Client: The target is YsnE, a putative bacterial N-acetyltransferase. Which site does my nanobody face?

Consultant: One made of helices bearing aromatic and acidic side chains, strands carrying both charges, and neighbouring loops.

Client: Here is the target sequence: MLHYLRTTSSHSDFVALVRLLDADLKLRDGDDHAFYNQFNSIANIRHALLAYQGDTPVGCGALKAYDEQTLELKRMYVRPEYRRQGIARGLLSELERWAQELGYRQLILETGQAQPEAIALYRHSGWQLIPNYGQYAGVTNSVCMQKLLQP

And the starting nanobody: EVQLVESGGGLVQPGGSLTLSCAASGFTFSSWIMAWYRQAPGKKRELVAGINSAGITYYADSVKGRFTISRDNAKNSVYLQMNSLRAEDTAVYYCAARLEDYDSPAAGVRYWGQGTLVTVSS

Co-folded model of the target and the binder:
């Protein structure tokens, strides 16, 4: 049975899933991993979401404050063997509802041009493309999107 | 377009000092990780020092206590103060930049300057 748990970055299942998400990035850092890894922190995420299939943690996502009216969607991940079963859509829906309950006006996110399934998911969920924001300005491989939340 | 331009290299005596500068443009400088690398003839390019968006620094063991990295976000510049220079510090020094966000699929991309030569010789 699929269910969702609202939690924080201190939850061990969230930490484990984020490590799977980060594994690809570790390979990219190569010999410099020790330097770059000291700046890789998942601490202080107050709004983390877990998806469970029975007792098995199968996916996650998080909300990070960007400004007074905007939350940034972060740490979206579904284990490969559980993909294409609507779990990512369910995570997204729950995070959007959570953001609305917290009183925010909008969500933003960044993903990559090489992530067409993620882009399609967000577009079909009512997200729209926006110019690259914040740290992603000037990053041509980044795709940034926005969703306005209903009052 | 990301651009990094180093300056400040030159010839210096052992025990001397130099300050390297790197002027950055084309990205949100204050949010990125900045670093200095060096490459001596016949050797691999090696990390020397780094600094993240929060000002947290890292130094290779070979330069700790002698080199200081700093950044000025108003000028989009990163600096390397090199003191007590030794012959083994002779290398081409490169400024490097990387997106700090580990969630991003783009985080693995490194941007490099063209380098500035530092020669430590009596």
């Amino acid at each position: 049975m699929l269910h969702y748990l609202r939690t924080t970055s201190s939850h061990s299942d969230f930490v484990a899933l984020v490590r799977l998400l980060d594994a690809d990035l570790k390979l990219r850092d190569g010999d410099d991993h020790a330097f770059y890894n000291q700046f890789n922190s998942i601490a202080n995420i107050r709004h983390a979401l877990l998806a469970y299939q029975g007792d098995t943690p199968v996916g996650c996502g998080a909300l990070k404050a960007y400004d007074e009216q905007t939350l940034e969607l972060k740490r979206m991940y579904v284990r490969p063997e559980y993909r294409r079963q609507g779990i990512a859509r369910g995570l997204l829906s729950e995070l959007e509802r959570w953001a609305q309950e917290l009183g925010y006006r909008q969500l933003i996110l960044e993903t990559g041009q090489a992530q067409p399934e993620a882009i399609a998911l967000y577009r079909h969920s009512g997200w729209q493309l926006i110019p690259n924001y914040g740290q992603y300005a000037g990053v041509t491989n980044s795709v940034c999107m926005q969703k306005l939340l209903q009052p | 377009e990301v651009q990094l331009v180093e300056s400040g290299g030159g010839l210096v005596q052992p025990g001397g000092s130099l300050t390297l500068s790197c002027a950055a443009s084309g990205f949100t400088f204050s949010s990125w990780i900045m670093a200095w690398y060096r490459q001596a003839p016949g050797k691999k390019r090696e990390l020397v020092a780094g600094i993240n968006s929060a000002g947290i620094t890292y130094y290779a063991d070979s330069v700790k206590g002698r080199f200081t990295i700093s950044r000025d976000n108003a000028k989009n510049s990163v600096y390397l103060q090199m003191n007590s220079l030794r012959a083994e510090d002779t290398a081409v020094y490169y400024c490097a930049a990387r997106l700090e966000d580990y969630d991003s699929p783009a985080a693995g991309v490194r941007y490099w300057g063209q380098g500035t030569l530092v020669t430590v010789s009596s």

Consultant: All structures and binding changes here are computed, not measured. Numbering runs sequentially along each chain, without an antibody scheme. Each mutant is compared with the working design, the best so far, and its substitutions carry forward only if it improves on that.

Client: What are L99H and Y102L together likely to do to binding?

Consultant: Likely diminish it greatly. Binder L99 in CDR3 rests against target Q135 and Y136, and binder Y102 against target L25, Y36 and N40. The mutant cannot be placed reliably, and neither substitution can be blamed alone.

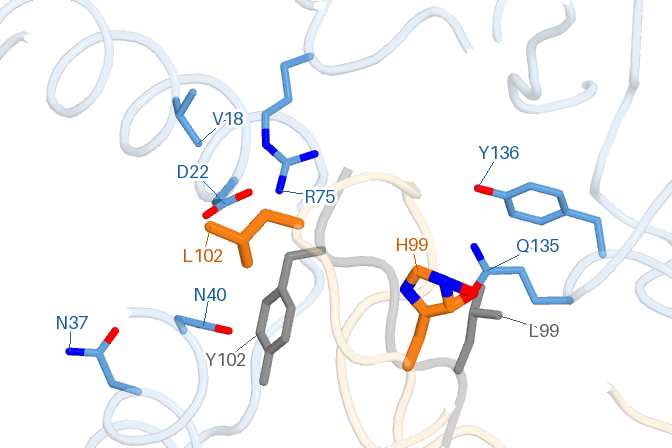
L99H and Y102L, old side chains gray and new ones orange, with target N40, Q135 and Y136 in blue. In every panel, a dashed line is a polar contact in that particular model; the text goes by what most predictions agree on, which may be fewer bonds.

Client: Briefly: R98K and binding?

Consultant: Predicted to impair it severely. Binder R98 forms a salt bridge with target D29 and lies against target Y36. Lysine keeps the charge but yields no dependable complex, suggesting that charge alone is insufficient here.

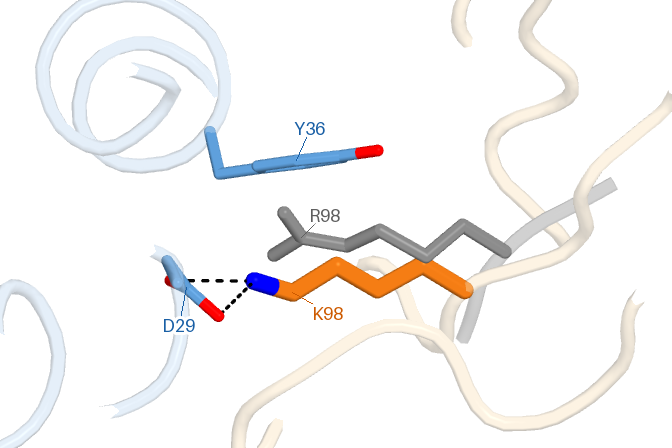
R98K with target D29 and Y36.

Client: Should D101S with S104N be considered a gain-of-binding mutant?

Consultant: No, it is predicted to lose heavily. Binder D101 pairs with target K74 and hydrogen-bonds to target Y136, though it sits near the like-charged target E110. Binder S104 hydrogen-bonds to that glutamate. Disrupting this polar network may be the cost, but the mutant's placement is uncertain.

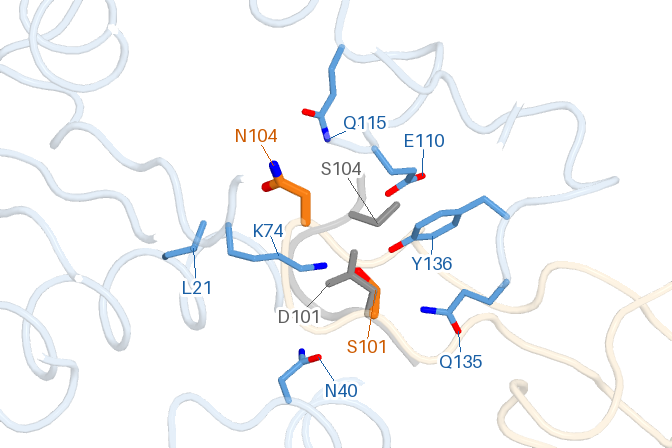
D101S and S104N with target K74, E110 and Y136.

Client: Hypothetically, would N52S with P105F make binding worse or better?

Consultant: Worse, by prediction. Binder N52 in CDR2 touches target F39, while binder P105 fits against target T111, G112 and Q115. Phenylalanine may be too bulky there, but no trustworthy structure emerges, and either substitution could be responsible.

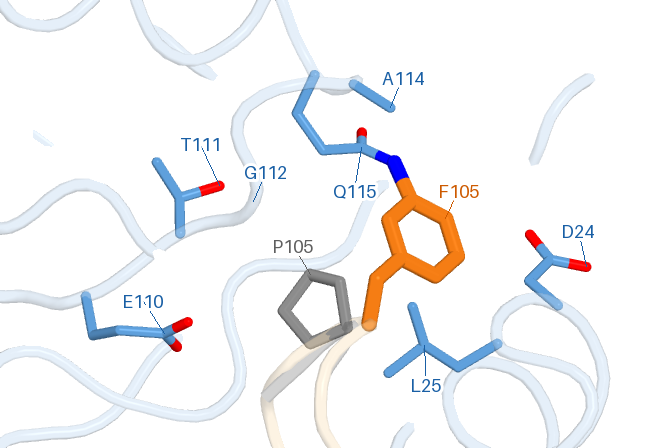
P105F with target T111, G112 and Q115.

Client: If S31G and I33F were the only differences from the working design, would binding stay the same?

Consultant: No, it is expected to decrease. In CDR1, binder S31 touches target Q135, and binder I33 sits among target F35, Y36 and F39. A ring might crowd that cluster and glycine might loosen the loop, though the new contacts are unresolved.

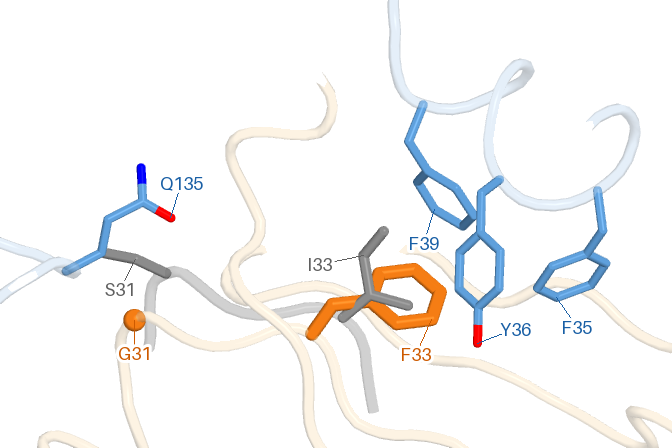
S31G and I33F with target F35, Y36, F39 and Q135.

Client: How would you describe the impact of I51R with R98H?

Consultant: Negligible, most likely. Binder position 51 goes from grazing target F35 to no consistent contact. Binder H98 keeps target Y36 but loses the bridge to target D29, which now hydrogen-bonds to binder Y102, perhaps compensating. Binder D103 also loses its bonds to target K74 and R75.

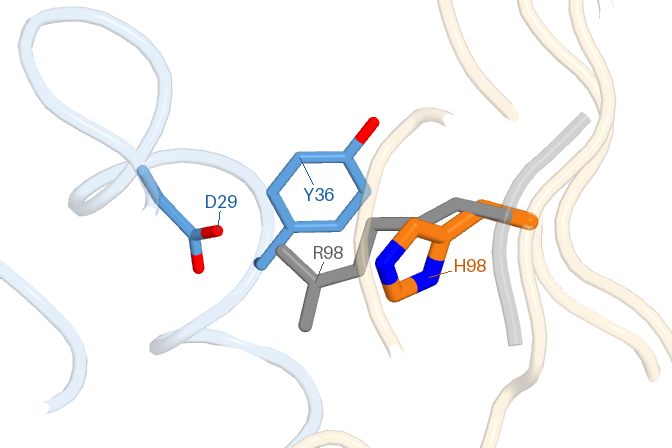
R98H with target D29 and Y36.

Client: What are S104N and A106Y likely to do?

Consultant: Likely weaken binding sharply. Binder S104 bonds to target E110, and binder A106 touches target N141. Larger side chains may not fit this stretch of CDR3, but there is no reliable structure to confirm it.

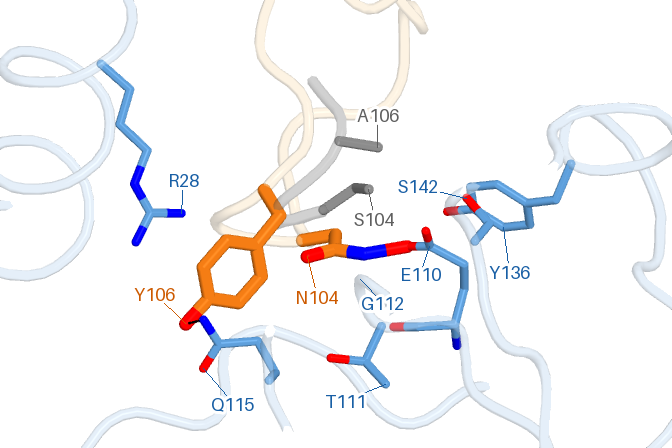
S104N and A106Y with target E110, Y136 and S142.

Client: Briefly: T28P with S31L?

Consultant: Predicted to improve binding, so both enter the working design. Binder position 28 trades a hydrogen bond to the target G134 backbone for packing against target Q135 and A137. Binder L31 reaches target G134 as well as Q135, and binder E100 gains a backbone hydrogen bond to that glutamine. Together they plausibly seat CDR1 more snugly on this loop.

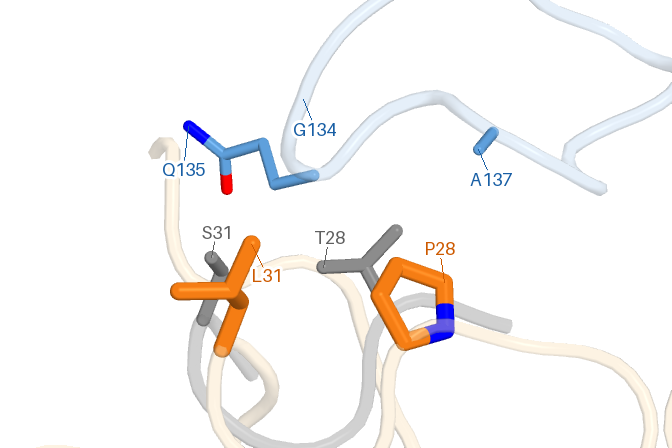
T28P and S31L with target G134, Q135 and A137.

Client: Does P28F with Y111K count as a gain of binding?

Consultant: No, as a predicted loss. Binder F28 touches target G134 instead of Q135 and A137, and binder K111 loses tyrosine's marginal contact with target V139. Either could loosen the hold on that loop.

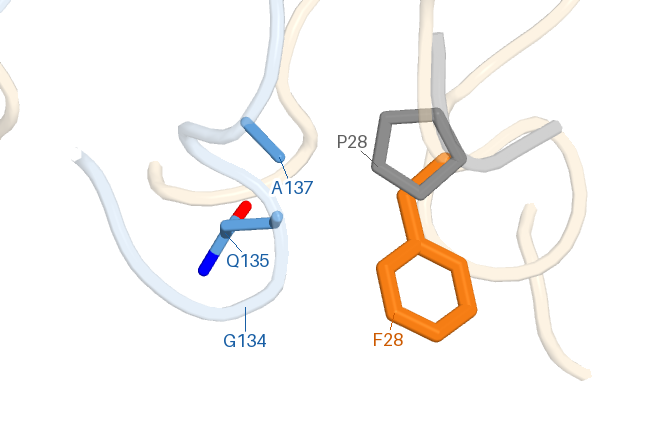
P28F with target G134, Q135 and A137.

Client: Would R98K make the present working design worse or better?

Consultant: Neither, by prediction. Binder K98 loses the bridge to target D29 but stays against target Y36 and near the like-charged target R28. Since this substitution is so costly in the starting design, the altered CDR1 apparently makes the interface more tolerant.

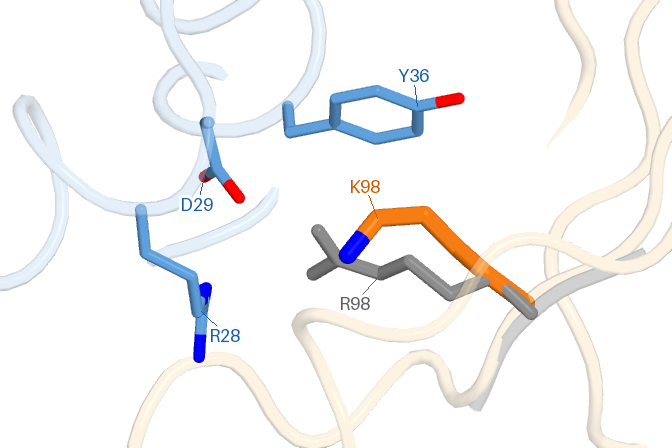
R98K with target R28, D29 and Y36.

Client: With only G26L and R98G changed, would binding remain the same?

Consultant: No, it is expected to fall steeply. Binder G26 only brushes target G138, while R98G removes the side chain that meets target D29 and Y36. That loss is a plausible cause, but no clear arrangement emerges, and G26L may contribute.

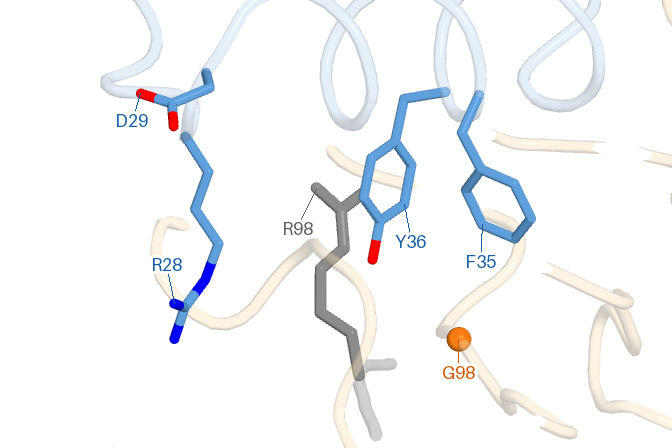
R98G with target R28, D29 and Y36.

Client: How would you describe the impact of L31H?

Consultant: Negative, most likely. Binder H31 retains target Q135 but loses target G134. Leucine's flexible, nonpolar side chain seems to follow this loop better than a polar ring.

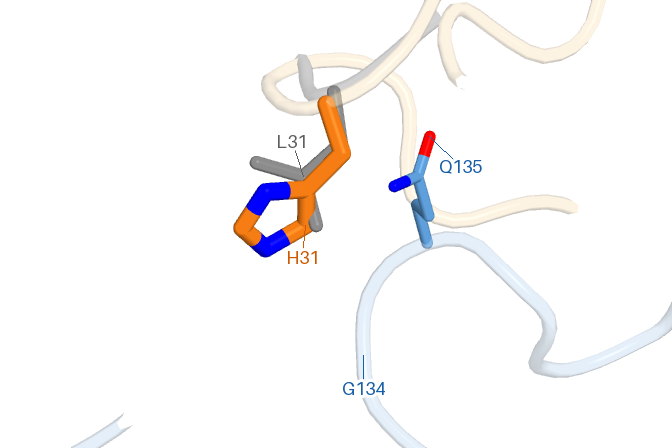
L31H with target G134 and Q135.

Client: What's R98A likely to do to binding?

Consultant: Likely diminish it. Binder A98 still touches target Y36 but cannot bridge to target D29. CDR3 also loses backbone hydrogen bonds to target Q135 and R28, and packing on target Y136. Lysine loses the bridge harmlessly in this same design, so side-chain size may help support the loop.

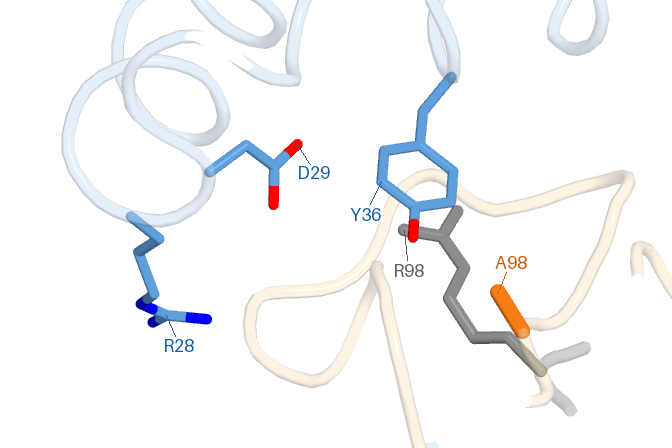
R98A with target R28, D29 and Y36.

Client: Briefly: R98L with S104H?

Consultant: Predicted to impair binding. Binder L98 meets target F35 and Y36 without the salt bridge. Binder H104 gives up hydrogen bonds to target R28 and E110 and merely skims target L25 and R75. The nanobody shifts, and its framework Y37 loses a hydrogen bond to target Y36. The two substitutions' effects cannot be separated.

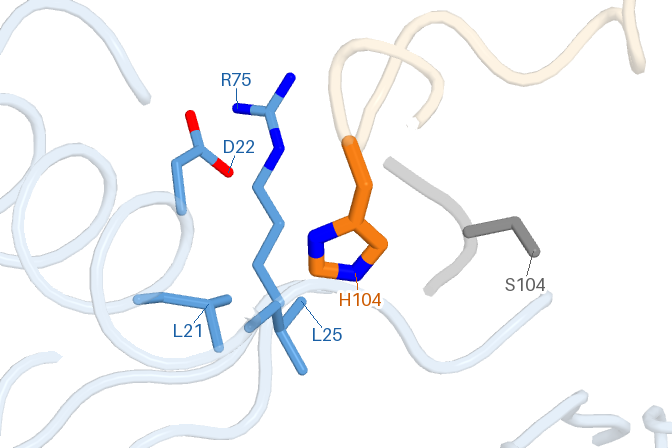
S104H with target L25 and R75, the old binder overlaid on the new pose.

Client: Should Y58L with Y102E be considered a gain of binding?

Consultant: No, predicted binding is about level. Binder L58 keeps target F35 and Q38 and adds F39. Binder E102 trades tyrosine's contacts with target L25, Y36 and N37 for a salt bridge to target R75, while binder R110 lets go of target D32 and Y36. Gains and losses may cancel.

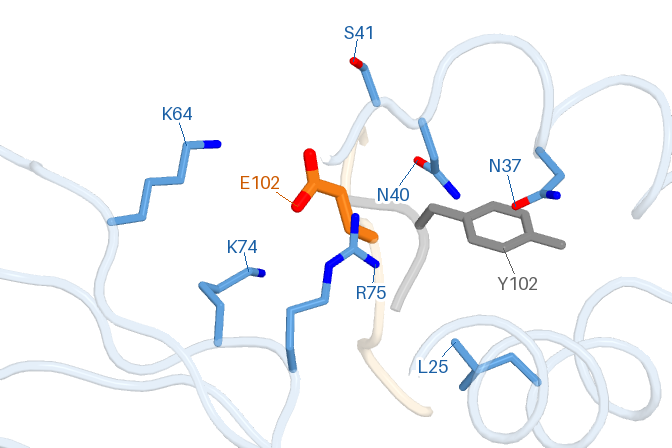
Y102E with target L25, N37, N40 and R75.

Client: Hypothetically, would Y58K make binding worse or better?

Consultant: Better, by prediction, and it joins the working design. Binder K58 in CDR2 adds target F39 to its contacts with F35 and Q38, and binder L47 gains target Y36. Binder R98 also no longer sits close to target R28. The lysine forms no salt bridge, so its long hydrocarbon stem may be what suits these rings.

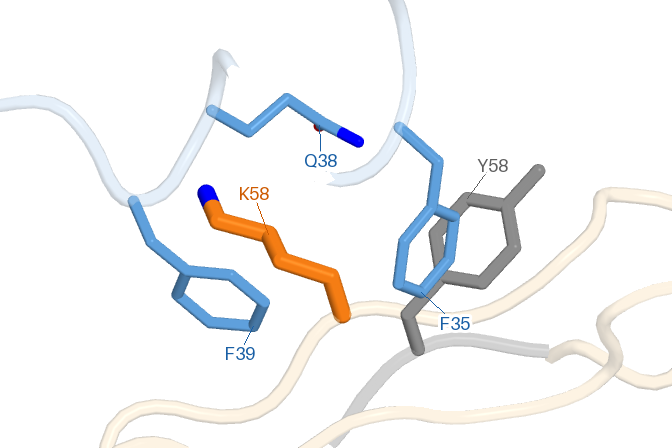
Y58K with target F35, Q38 and F39.

Client: If A54D and R110L were the only differences, would binding remain the same?

Consultant: No, it is expected to increase, and both are kept. Binder position 110 exchanges a bridge to target D29 and contact with target Y36 for nonpolar packing on target V139, while binder V109 settles against that tyrosine. Binder position 54 has no steady contact before or after. The visible changes centre on R110L, but no mutant isolates it.

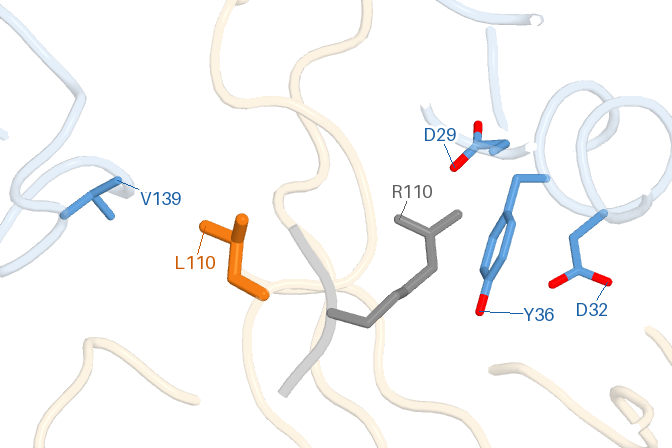
R110L with target D29, Y36 and V139.

Client: Which design ranks highest overall?

Consultant: The one carrying T28P, S31L, A54D, Y58K and R110L, predicted to bind far better than the start, with a confidently modelled interface: EVQLVESGGGLVQPGGSLTLSCAASGFPFSLWIMAWYRQAPGKKRELVAGINSDGITKYADSVKGRFTISRDNAKNSVYLQMNSLRAEDTAVYYCAARLEDYDSPAAGVLYWGQGTLVTVSS

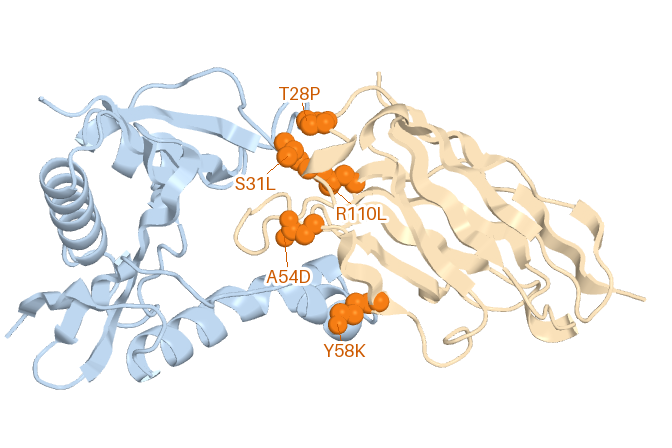
The final complex, target pale blue and binder pale orange, with side chains that differ from the start as orange spheres.

Client: So what does this target want from a binder?

Consultant: The predictions favor covering target F35, Y36 and F39 with aliphatic or aromatic surface, supplied by binder I33, L47, K58, Y102 and V109, with binder Y37 adding hydrogen bonds. Along the target loop from G134 to V139, they favor largely nonpolar packing from binder P28, L31, W32, L99 and L110.

The charged patch takes small polar partners: binder D101 and D103 for target K74, and binder S104 for target E110, with compact P105 beside it on the binder. Arginine is the safest choice at binder 98, although its bridge to target D29 is sometimes dispensable.

On the binder, the predictions argue against alanine at 98 and histidine at 31. Less certainly, since they appear only in paired substitutions, they also disfavor glycine at 98, losing the acid at 101, and bulkier residues at 28, 33 and 104 to 106.